Researcher: The target is ribonuclease P protein component 1 from unclassified Theionarchaea, possibly just one domain of it. The site consists mainly of strands, with some loops and a little helix.

The target sequence: MIYRQLLIGKKMAVVHSTNPADLHISGRVVDETRNMVQVENGELKWLIKKNVIVLLDGQKIDGKELVGRPEDRIKR

The starting antibody Fv: VH: EVQLVQSGAEVKKPGASVKVSCKASGYTFTDQEIHWVRQAPGQGLEWIGGIDPLFGTPKYRQKFQGRVTMTADTSTSTVYMELSSLRSEDTAVYYCARLFFYIRDDNAVFLIDVWGQGTLVTVSS VL: DVQVTQSPSSLSASVGDRVTITCRSSQSITDSNGKAWLSWYLHKPGKAPQLLIYEVSNRASGVPDRFSGSGSGTDFTLTISSLQPEDFATYYCMQDLGGINTFGQGTKVEIK

The predicted pose of the binder on its target:
Amino acid sequence: MIYRQLLIGKKMAVVHSTNPADLHISGRVVDETRNMVQVENGELKWLIKKNVIVLLDGQKIDGKELVGRPEDRIKR
Amino acid sequence: EVQLVQSGAEVKKPGASVKVSCKASGYTFTDQEIHWVRQAPGQGLEWIGGIDPLFGTPKYRQKFQGRVTMTADTSTSTVYMELSSLRSEDTAVYYCARLFFYIRDDNAVFLIDVWGQGTLVTVSS
Amino acid sequence: DVQVTQSPSSLSASVGDRVTITCRSSQSITDSNGKAWLSWYLHKPGKAPQLLIYEVSNRASGVPDRFSGSGSGTDFTLTISSLQPEDFATYYCMQDLGGINTFGQGTKVEIK
């Protein structure tokens, strides 16, 4: 289950968002918190996990599945 | 081979509704979006909306808000577009099309690559 | 909504001619990463549309290299370097910024 893995280093692209400004943001994950993920592609951008549907290393994931710290997701 | 196969032609009266189906094959249905585009006689292409079949999340052009409903049935790999309160100006060929997206070199790529054969909807008294 | 306007609305040309079609958007269609979301389609009567160019300048699979795209900001161009008999069709630009797709009104390329 990709949502049980660390996000840092994975490729991410936003395919849907409740915030239109997020749409089509893409890059590599460089950081994350419980509720947010940071993507780099020239610039750093923060995304709210629950607001987005993303491609994560090519797999489409509802960002709600990514909520939580890595150690908590691994245990689920 | 990726294919989108649409339901057959429809003839409707003003005020009725029409529901057009689009069955996908040759790929994982829930991986990509299905969009709808129409062409009225003598007119250009007009985007109606699209749906993400994994989450059932539609997005519609404002012009069609309140008259169009898109749904997806993952068990049959089929998307439906229903247009209500039909008028003569809704007479058109309706296409479904796949919006294909992937990541290349950290950049998202989005393109409409596969189209259905089209469904003629005629609205006449 | 972003609108896109094509020019010309129609043209007549001969086989071998260089054809240029322009597309102008009502506002910038460049995303926050600097990518412009503009594509070009070919459409013949009785057939489904066919993707030619995506992201301004990338040819879709199987599209001959006589088709090229360019532009930035609000101004974009499709060029057919040497028109072939199979290229007589209507051409559409489409913008896709923000998940709302908008087609231009089309440019009909007719045989002279």

Modeller: Every structure and outcome here is computed, with no measurement behind it. H: and L: mark the antibody's heavy and light chains, and unprefixed residues are the target's. Numbering is sequential along each chain. Each mutant is built on, and compared with, the parent: the best design so far.

Researcher: What does L:D96K with L:G98S do in CDR-L3?

Modeller: Computed binding goes down. One mutation reverses a charge and the other replaces a flexible glycine, but neither parent nor mutant can be placed reliably on the target, so no contact explains the drop.

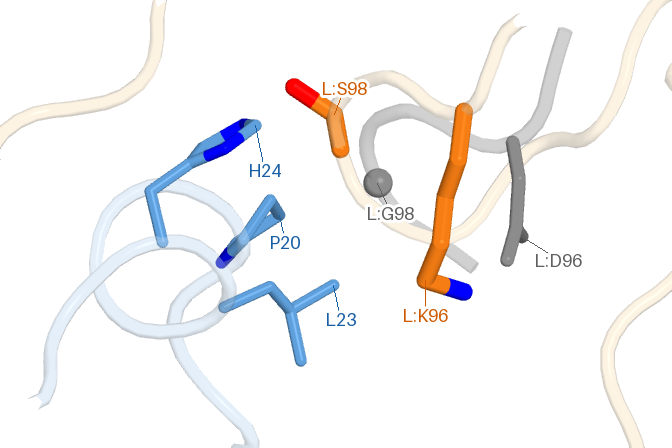
L:D96K and L:G98S are shown with target Pro20, Leu23 and His24, with old side chains gray, new ones orange and target residues blue. Throughout, dashed lines are the polar contacts of just the one model drawn; a bond that most other predictions lack is treated as absent in the text.

Researcher: And H:F55R in CDR-H2 with L:D31N in CDR-L1?

Modeller: The calculation disfavors them. An aromatic ring becomes a cation and an acid becomes a neutral amide. The binding geometry remains uncertain, and neither mutation can be blamed separately.

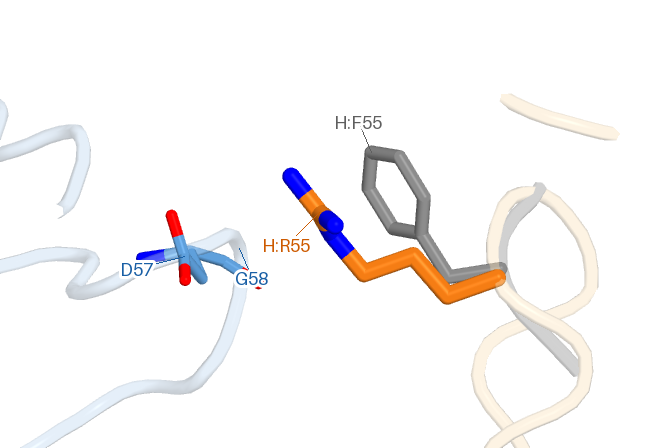
H:F55R appears with target Asp57 and Gly58, the old binder overlaid on the new pose.

Researcher: What about H:D52L with L:W37Y?

Modeller: The predicted effect is negative. CDR-H2 trades a charge for a hydrophobic branch, and CDR-L1 gets a smaller aromatic. Without a dependable pose, the cause stays open.

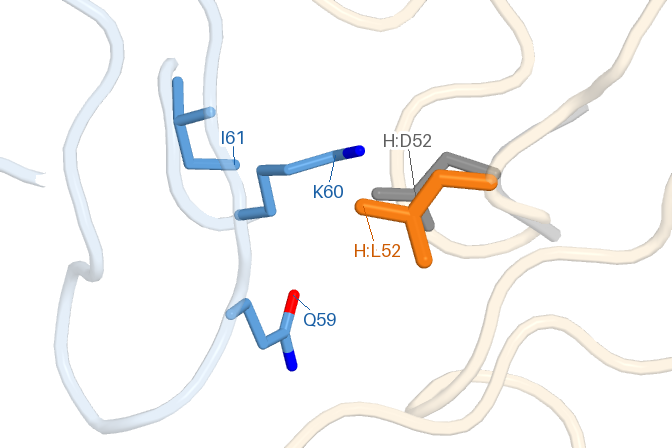
H:D52L appears with target Gln59, Lys60 and Ile61, the old binder overlaid on the new pose.

Researcher: How does H:L54W with L:D96Y fare?

Modeller: It is expected to hurt. Both add aromatic bulk, in CDR-H2 and CDR-L3, yet the antibody still has no settled orientation from which to read contacts.

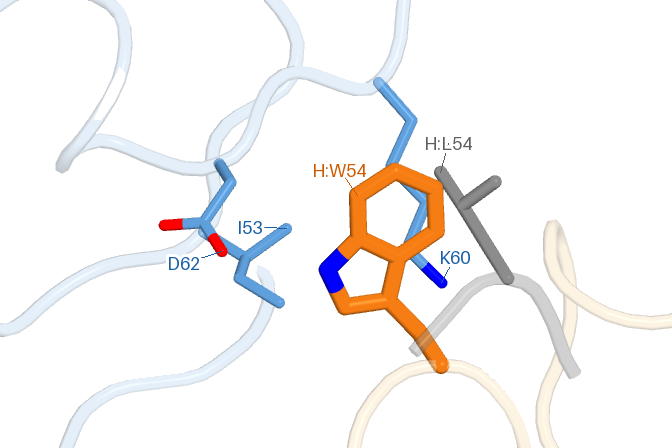
H:L54W is drawn with target Ile53, Lys60 and Asp62.

Researcher: And H:F55V with H:D106S?

Modeller: That pair is predicted to destabilize the complex. It removes a ring from CDR-H2 and a charge from CDR-H3, again with no trustworthy placement. The starting design remains the parent.

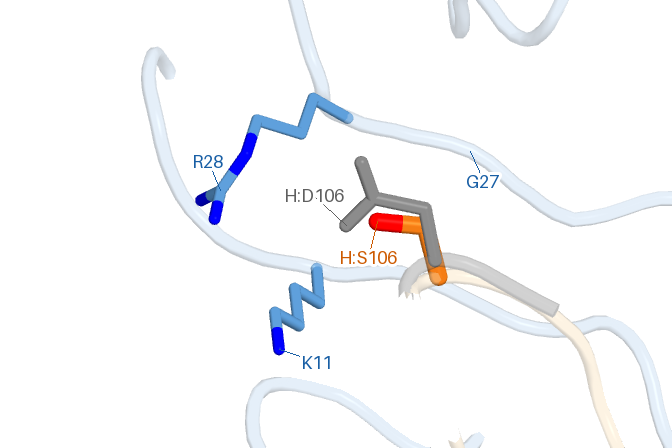
H:D106S is drawn with target Lys11, Gly27 and Arg28.

Researcher: What happens with H:I103M and L:D31N?

Modeller: Computed binding goes up sharply, and this mutant becomes the parent. There is now a well-defined pose, with H:Met103 in CDR-H3 lying against Lys11, Met12, Ala13 and Ser26, while L:Asn31 only grazes Leu23, His24 and Ile25. Flexible, unbranched methionine may fit these strands better than isoleucine, although the pairing prevents crediting it alone.

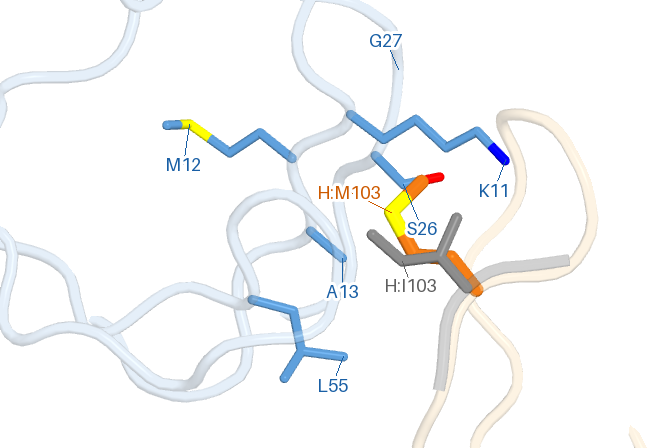
H:I103M is shown with target Lys11, Met12, Ala13 and Ser26.

Researcher: What about H:F55Y with H:F101Y?

Modeller: Together they are disfavored by the calculation. Each adds a hydroxyl and keeps its ring's contacts. H:Tyr55 stays on Ile53, Lys60 and Asp62, reaches Ile61 and hydrogen-bonds to the Asp62 backbone. H:Tyr101, in CDR-H3, stays on Val15, Leu55 and Lys60 and bonds to that lysine. However, L:Trp37 loses its hydrogen bond to His24. That may offset the gains, but the contacts give no clear explanation.

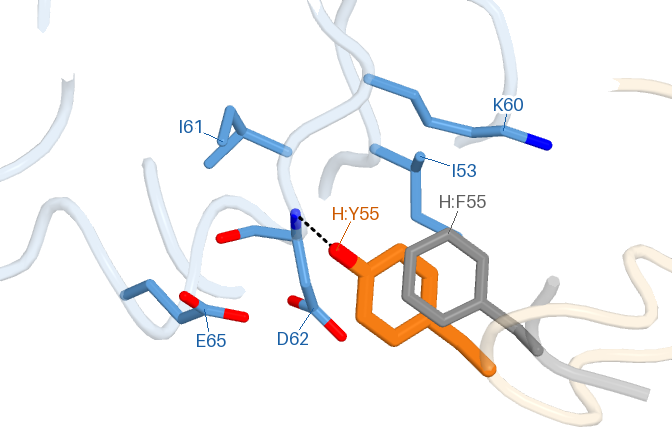
H:F55Y is drawn with target Ile53, Lys60, Ile61 and Asp62.

Researcher: And H:D31Y in CDR-H1 with H:F101N?

Modeller: These are expected to hurt. H:Tyr31 rests against Gln59 and Lys60, but the backbone hydrogen bonds from H:Asp31 and H:Thr30 to Lys60 disappear. H:Asn101 keeps only Val15, whereas phenylalanine also covers Leu55 and Lys60. Either change could loosen the hold on the lysine.

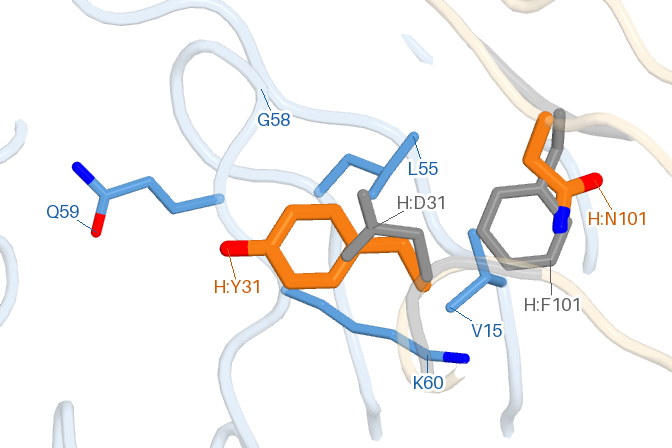
H:D31Y and H:F101N appear with target Val15, Leu55, Gln59 and Lys60.

Researcher: What does H:L54D do alone?

Modeller: Its predicted effect is negative. Leucine and aspartate both touch Lys60, but the acid forms no salt bridge. Leucine probably suits the lysine's hydrocarbon stem, while aspartate may pay for shedding water without gaining a well-placed partner.

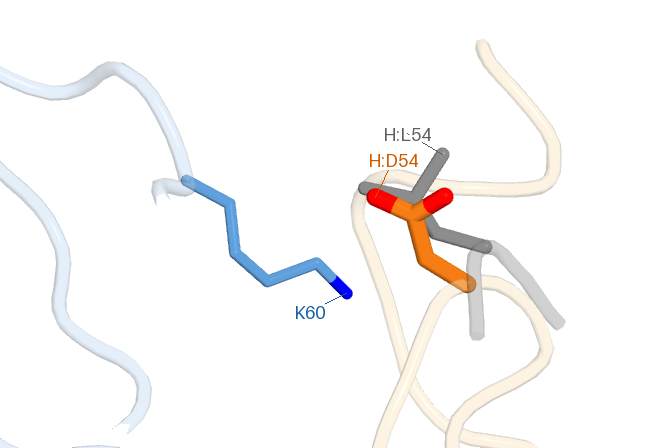
H:L54D is shown with target Lys60.

Researcher: How about H:F55Y with H:Y102E?

Modeller: This combination is predicted to stabilize the complex, and both mutations carry forward. H:Tyr55 keeps phenylalanine's contacts with Ile53, Lys60 and Asp62 and adds the hydrogen bond to the Asp62 backbone. In CDR-H3, H:Glu102 merely brushes Leu55, as the tyrosine does. The new bond may help, as may negative charge near a site bearing lysines, but their shares cannot be separated.

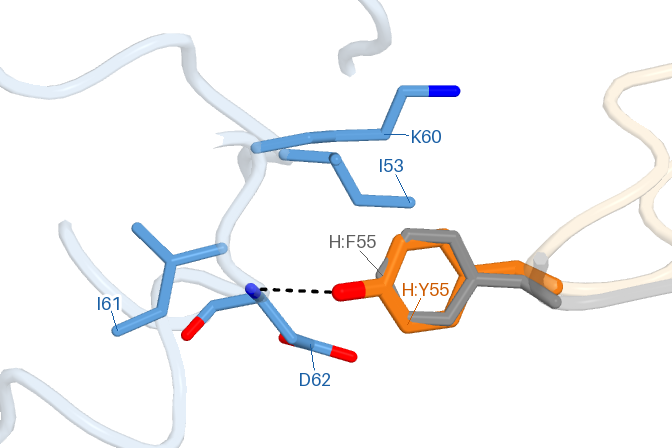
H:F55Y appears with target Ile53, Lys60, Ile61 and Asp62.

Researcher: And H:D106N?

Modeller: Computed binding falls. Asparagine preserves this residue's backbone hydrogen bonds to Ser26, Gly27 and Asn41, but loses the salt bridge with Arg28. Elsewhere, L:Asp96 meets His24 and the H:Ala108 backbone lets go of Ser26. Since the amide and acid are similar in shape, the missing charge is the likely cause.

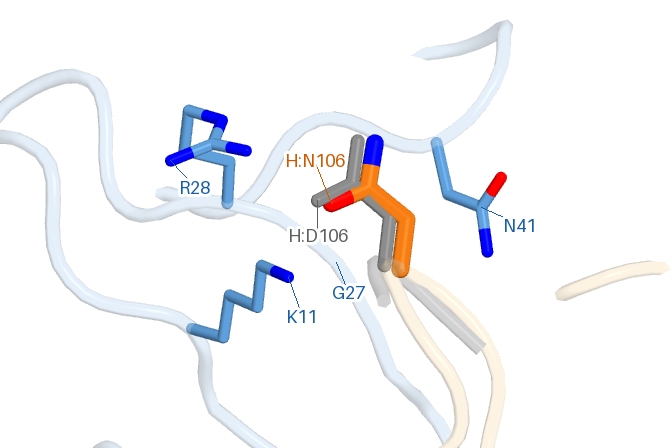
H:D106N is drawn with target Lys11, Gly27, Arg28 and Asn41.

Researcher: What about H:D31W with H:F101L?

Modeller: The calculation strongly disfavors them. H:Trp31 retains the backbone bond to Lys60, while H:Leu101 keeps Val15 but loses Leu55 and Lys60. New CDR-L1 contacts with Ala21, Leu23 and Ile25 do not compensate. Leucine's shortened reach echoes asparagine's, suggesting that the ring matters beyond being hydrophobic, though the tryptophan may also cost something.

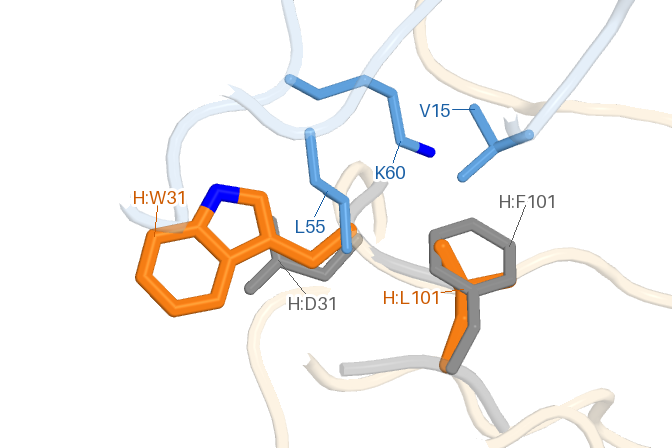
H:D31W and H:F101L appear with target Val15, Leu55 and Lys60.

Researcher: And H:F101Y by itself?

Modeller: It is expected to help, and it joins the parent. The ring still spans Val15, Leu55 and Lys60, and the added hydrogen bond to Lys60 plausibly supplies the gain. L:Asp96 also meets His24, while the H:Ala108 backbone loses its bond to Ser26. The same pair of tyrosines is disfavored alongside H:Tyr102, so the benefit seems to depend on its surroundings, now including H:Glu102.

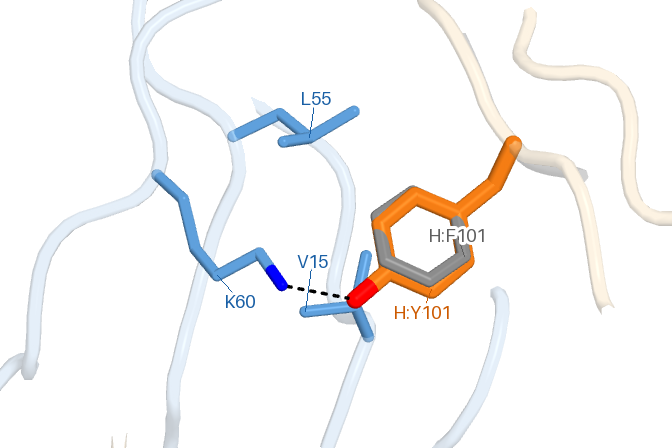
H:F101Y is shown with target Val15, Leu55 and Lys60.

Researcher: What does H:D52Y do?

Modeller: It is predicted to destabilize the complex severely. The parent's H:Asp52 sits against Lys60 and forms a salt bridge with it, whereas the mutant has no reliable pose. Lost charge, excess bulk or both could be responsible.

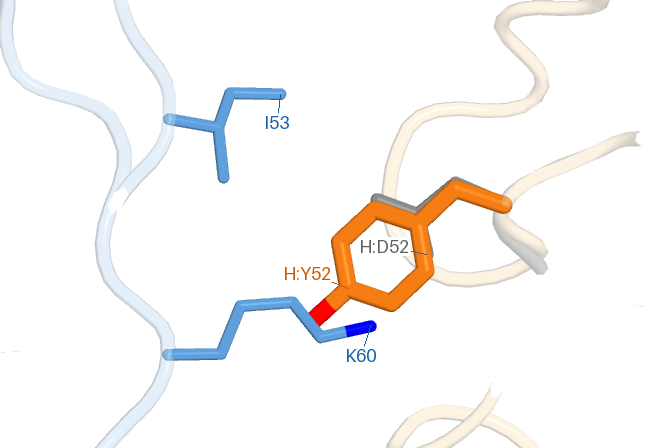
H:D52Y appears with target Ile53 and Lys60, the mutant overlaid on the parent's pose.

Researcher: How does H:A108Y with L:N33W fare?

Modeller: Computed binding drops steeply. In CDR-H3, H:Ala108 only skims Ala13 and Ser26; tyrosine presses on both, reaches Val15 and His24, and hydrogen-bonds to the histidine. In CDR-L1, L:Trp33 keeps Ile25 and spreads onto Asn41, Glu43, Leu44 and Lys45, but forfeits asparagine's bond to the Ser26 backbone. Despite further gains at His16 and Ala21, H:Asp106 loses its bonds to Ser26 and Gly27 and its Arg28 salt bridge. The added bulk appears to displace a valuable polar network.

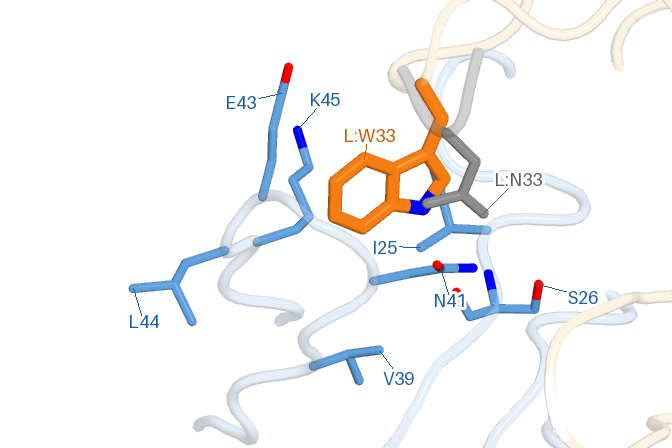
L:N33W is drawn with target Ile25, Ser26, Asn41, Glu43, Leu44 and Lys45.

Researcher: And H:Y101S with H:M103K?

Modeller: The predicted effect is strongly negative, and the placement becomes uncertain. Serine removes the ring covering Val15, Leu55 and Lys60. Lysine puts a charge where methionine nestles against Lys11, Met12, Ala13 and Leu55. Lost packing and repulsion from Lys11 are both plausible causes.

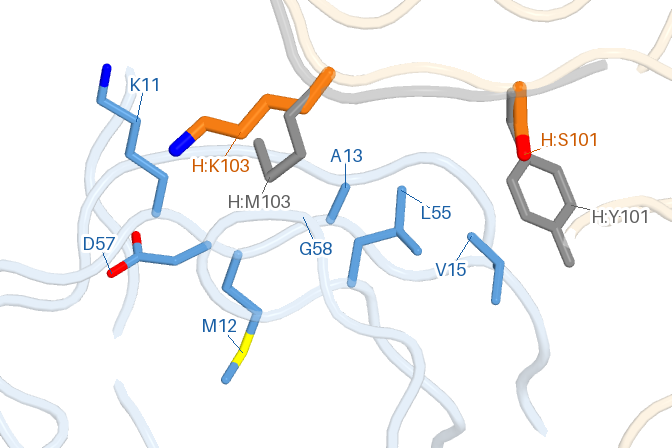
H:Y101S and H:M103K appear with target Lys11, Met12, Ala13, Val15 and Leu55, the mutant overlaid on the parent's pose.

Researcher: What about H:Y55K?

Modeller: It is expected to hurt a great deal. Lysine still touches Ile53 and Asp62, gaining a salt bridge with Asp62 and a hydrogen bond to the Lys50 backbone. But tyrosine's contacts with Lys60, Ile61 and the Asp62 backbone vanish. In CDR-H3, H:Asp105 also loses its Lys11 salt bridge, and H:Asp106 its bonds to Gly27 and Asn41. The ring may therefore help position the wider interface.

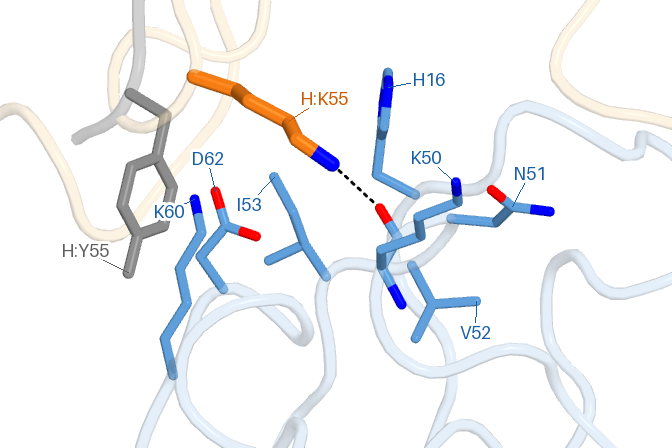
H:Y55K is shown with target Lys50, Ile53, Lys60 and Asp62.

Researcher: And H:M103F with L:G98L?

Modeller: Computed binding is essentially unchanged, so the parent stays. Phenylalanine covers Lys11, Met12, Ala13 and Leu55, as methionine does. L:Leu98 leans on Pro20, where glycine only brushes Pro20 and Leu23. Nearby, H:Asp105 trades its Lys11 salt bridge for a backbone hydrogen bond, H:Asp106 loses bonds to Ser26 and Gly27 but settles against Arg28, and the H:Ala108 backbone bonds to Ser26. These shifts may roughly cancel.

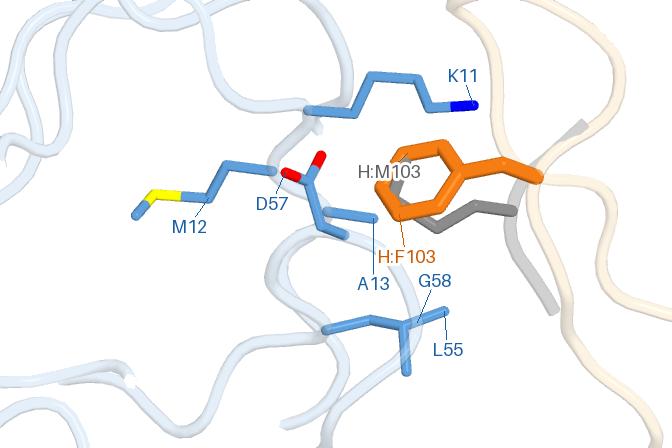
H:M103F is drawn with target Lys11, Met12, Ala13 and Leu55.

Researcher: Which design comes out best overall?

Modeller: The one carrying H:F55Y, H:F101Y, H:Y102E, H:I103M and L:D31N. Its predicted binding is far better than the start's, and its interface is modelled with confidence.

Its sequence: VH: EVQLVQSGAEVKKPGASVKVSCKASGYTFTDQEIHWVRQAPGQGLEWIGGIDPLYGTPKYRQKFQGRVTMTADTSTSTVYMELSSLRSEDTAVYYCARLFYEMRDDNAVFLIDVWGQGTLVTVSS VL: DVQVTQSPSSLSASVGDRVTITCRSSQSITNSNGKAWLSWYLHKPGKAPQLLIYEVSNRASGVPDRFSGSGSGTDFTLTISSLQPEDFATYYCMQDLGGINTFGQGTKVEIK

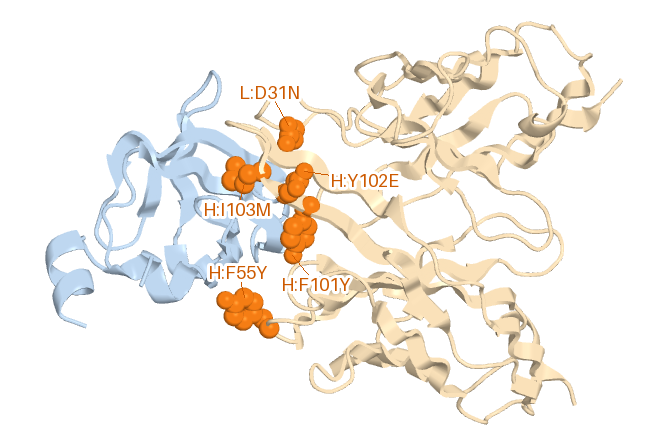
The whole final complex shows the target in pale blue and the binder in pale orange, with side chains that differ from the start as orange spheres.

Researcher: So what does this target want from a binder?

Modeller: The predictions favor surrounding Lys60 with complementary groups: an acid at H:Asp52, a hydrophobic side chain at H:Leu54, and hydrogen bonds from H:Tyr101 and the backbones of H:Thr30 and H:Asp31. They favor aromatic rings at H:Tyr55 and H:Tyr101 to cover Ile53, Val15 and Leu55, with both hydroxyls preferred in the design carrying H:Glu102.

Further along CDR-H3, they favor a nonpolar side chain at H:Met103, where phenylalanine also appears tolerated, and an acid at H:Asp106 facing Arg28. H:Asp105 pairs with Lys11, H:Asn107 bonds to Asn41, and L:Asn33 bonds to the Ser26 backbone, while H:Phe110, L:Trp37 and L:Asp96 gather around His24. No mutant isolates those supporting roles.

The calculations argue against removing the acids facing Lys60 and Arg28, replacing either tyrosine ring with a small or charged side chain, or enlarging H:Ala108 and L:Asn33 together. A new salt bridge or broader contact can still lower predicted binding when the existing network gives way.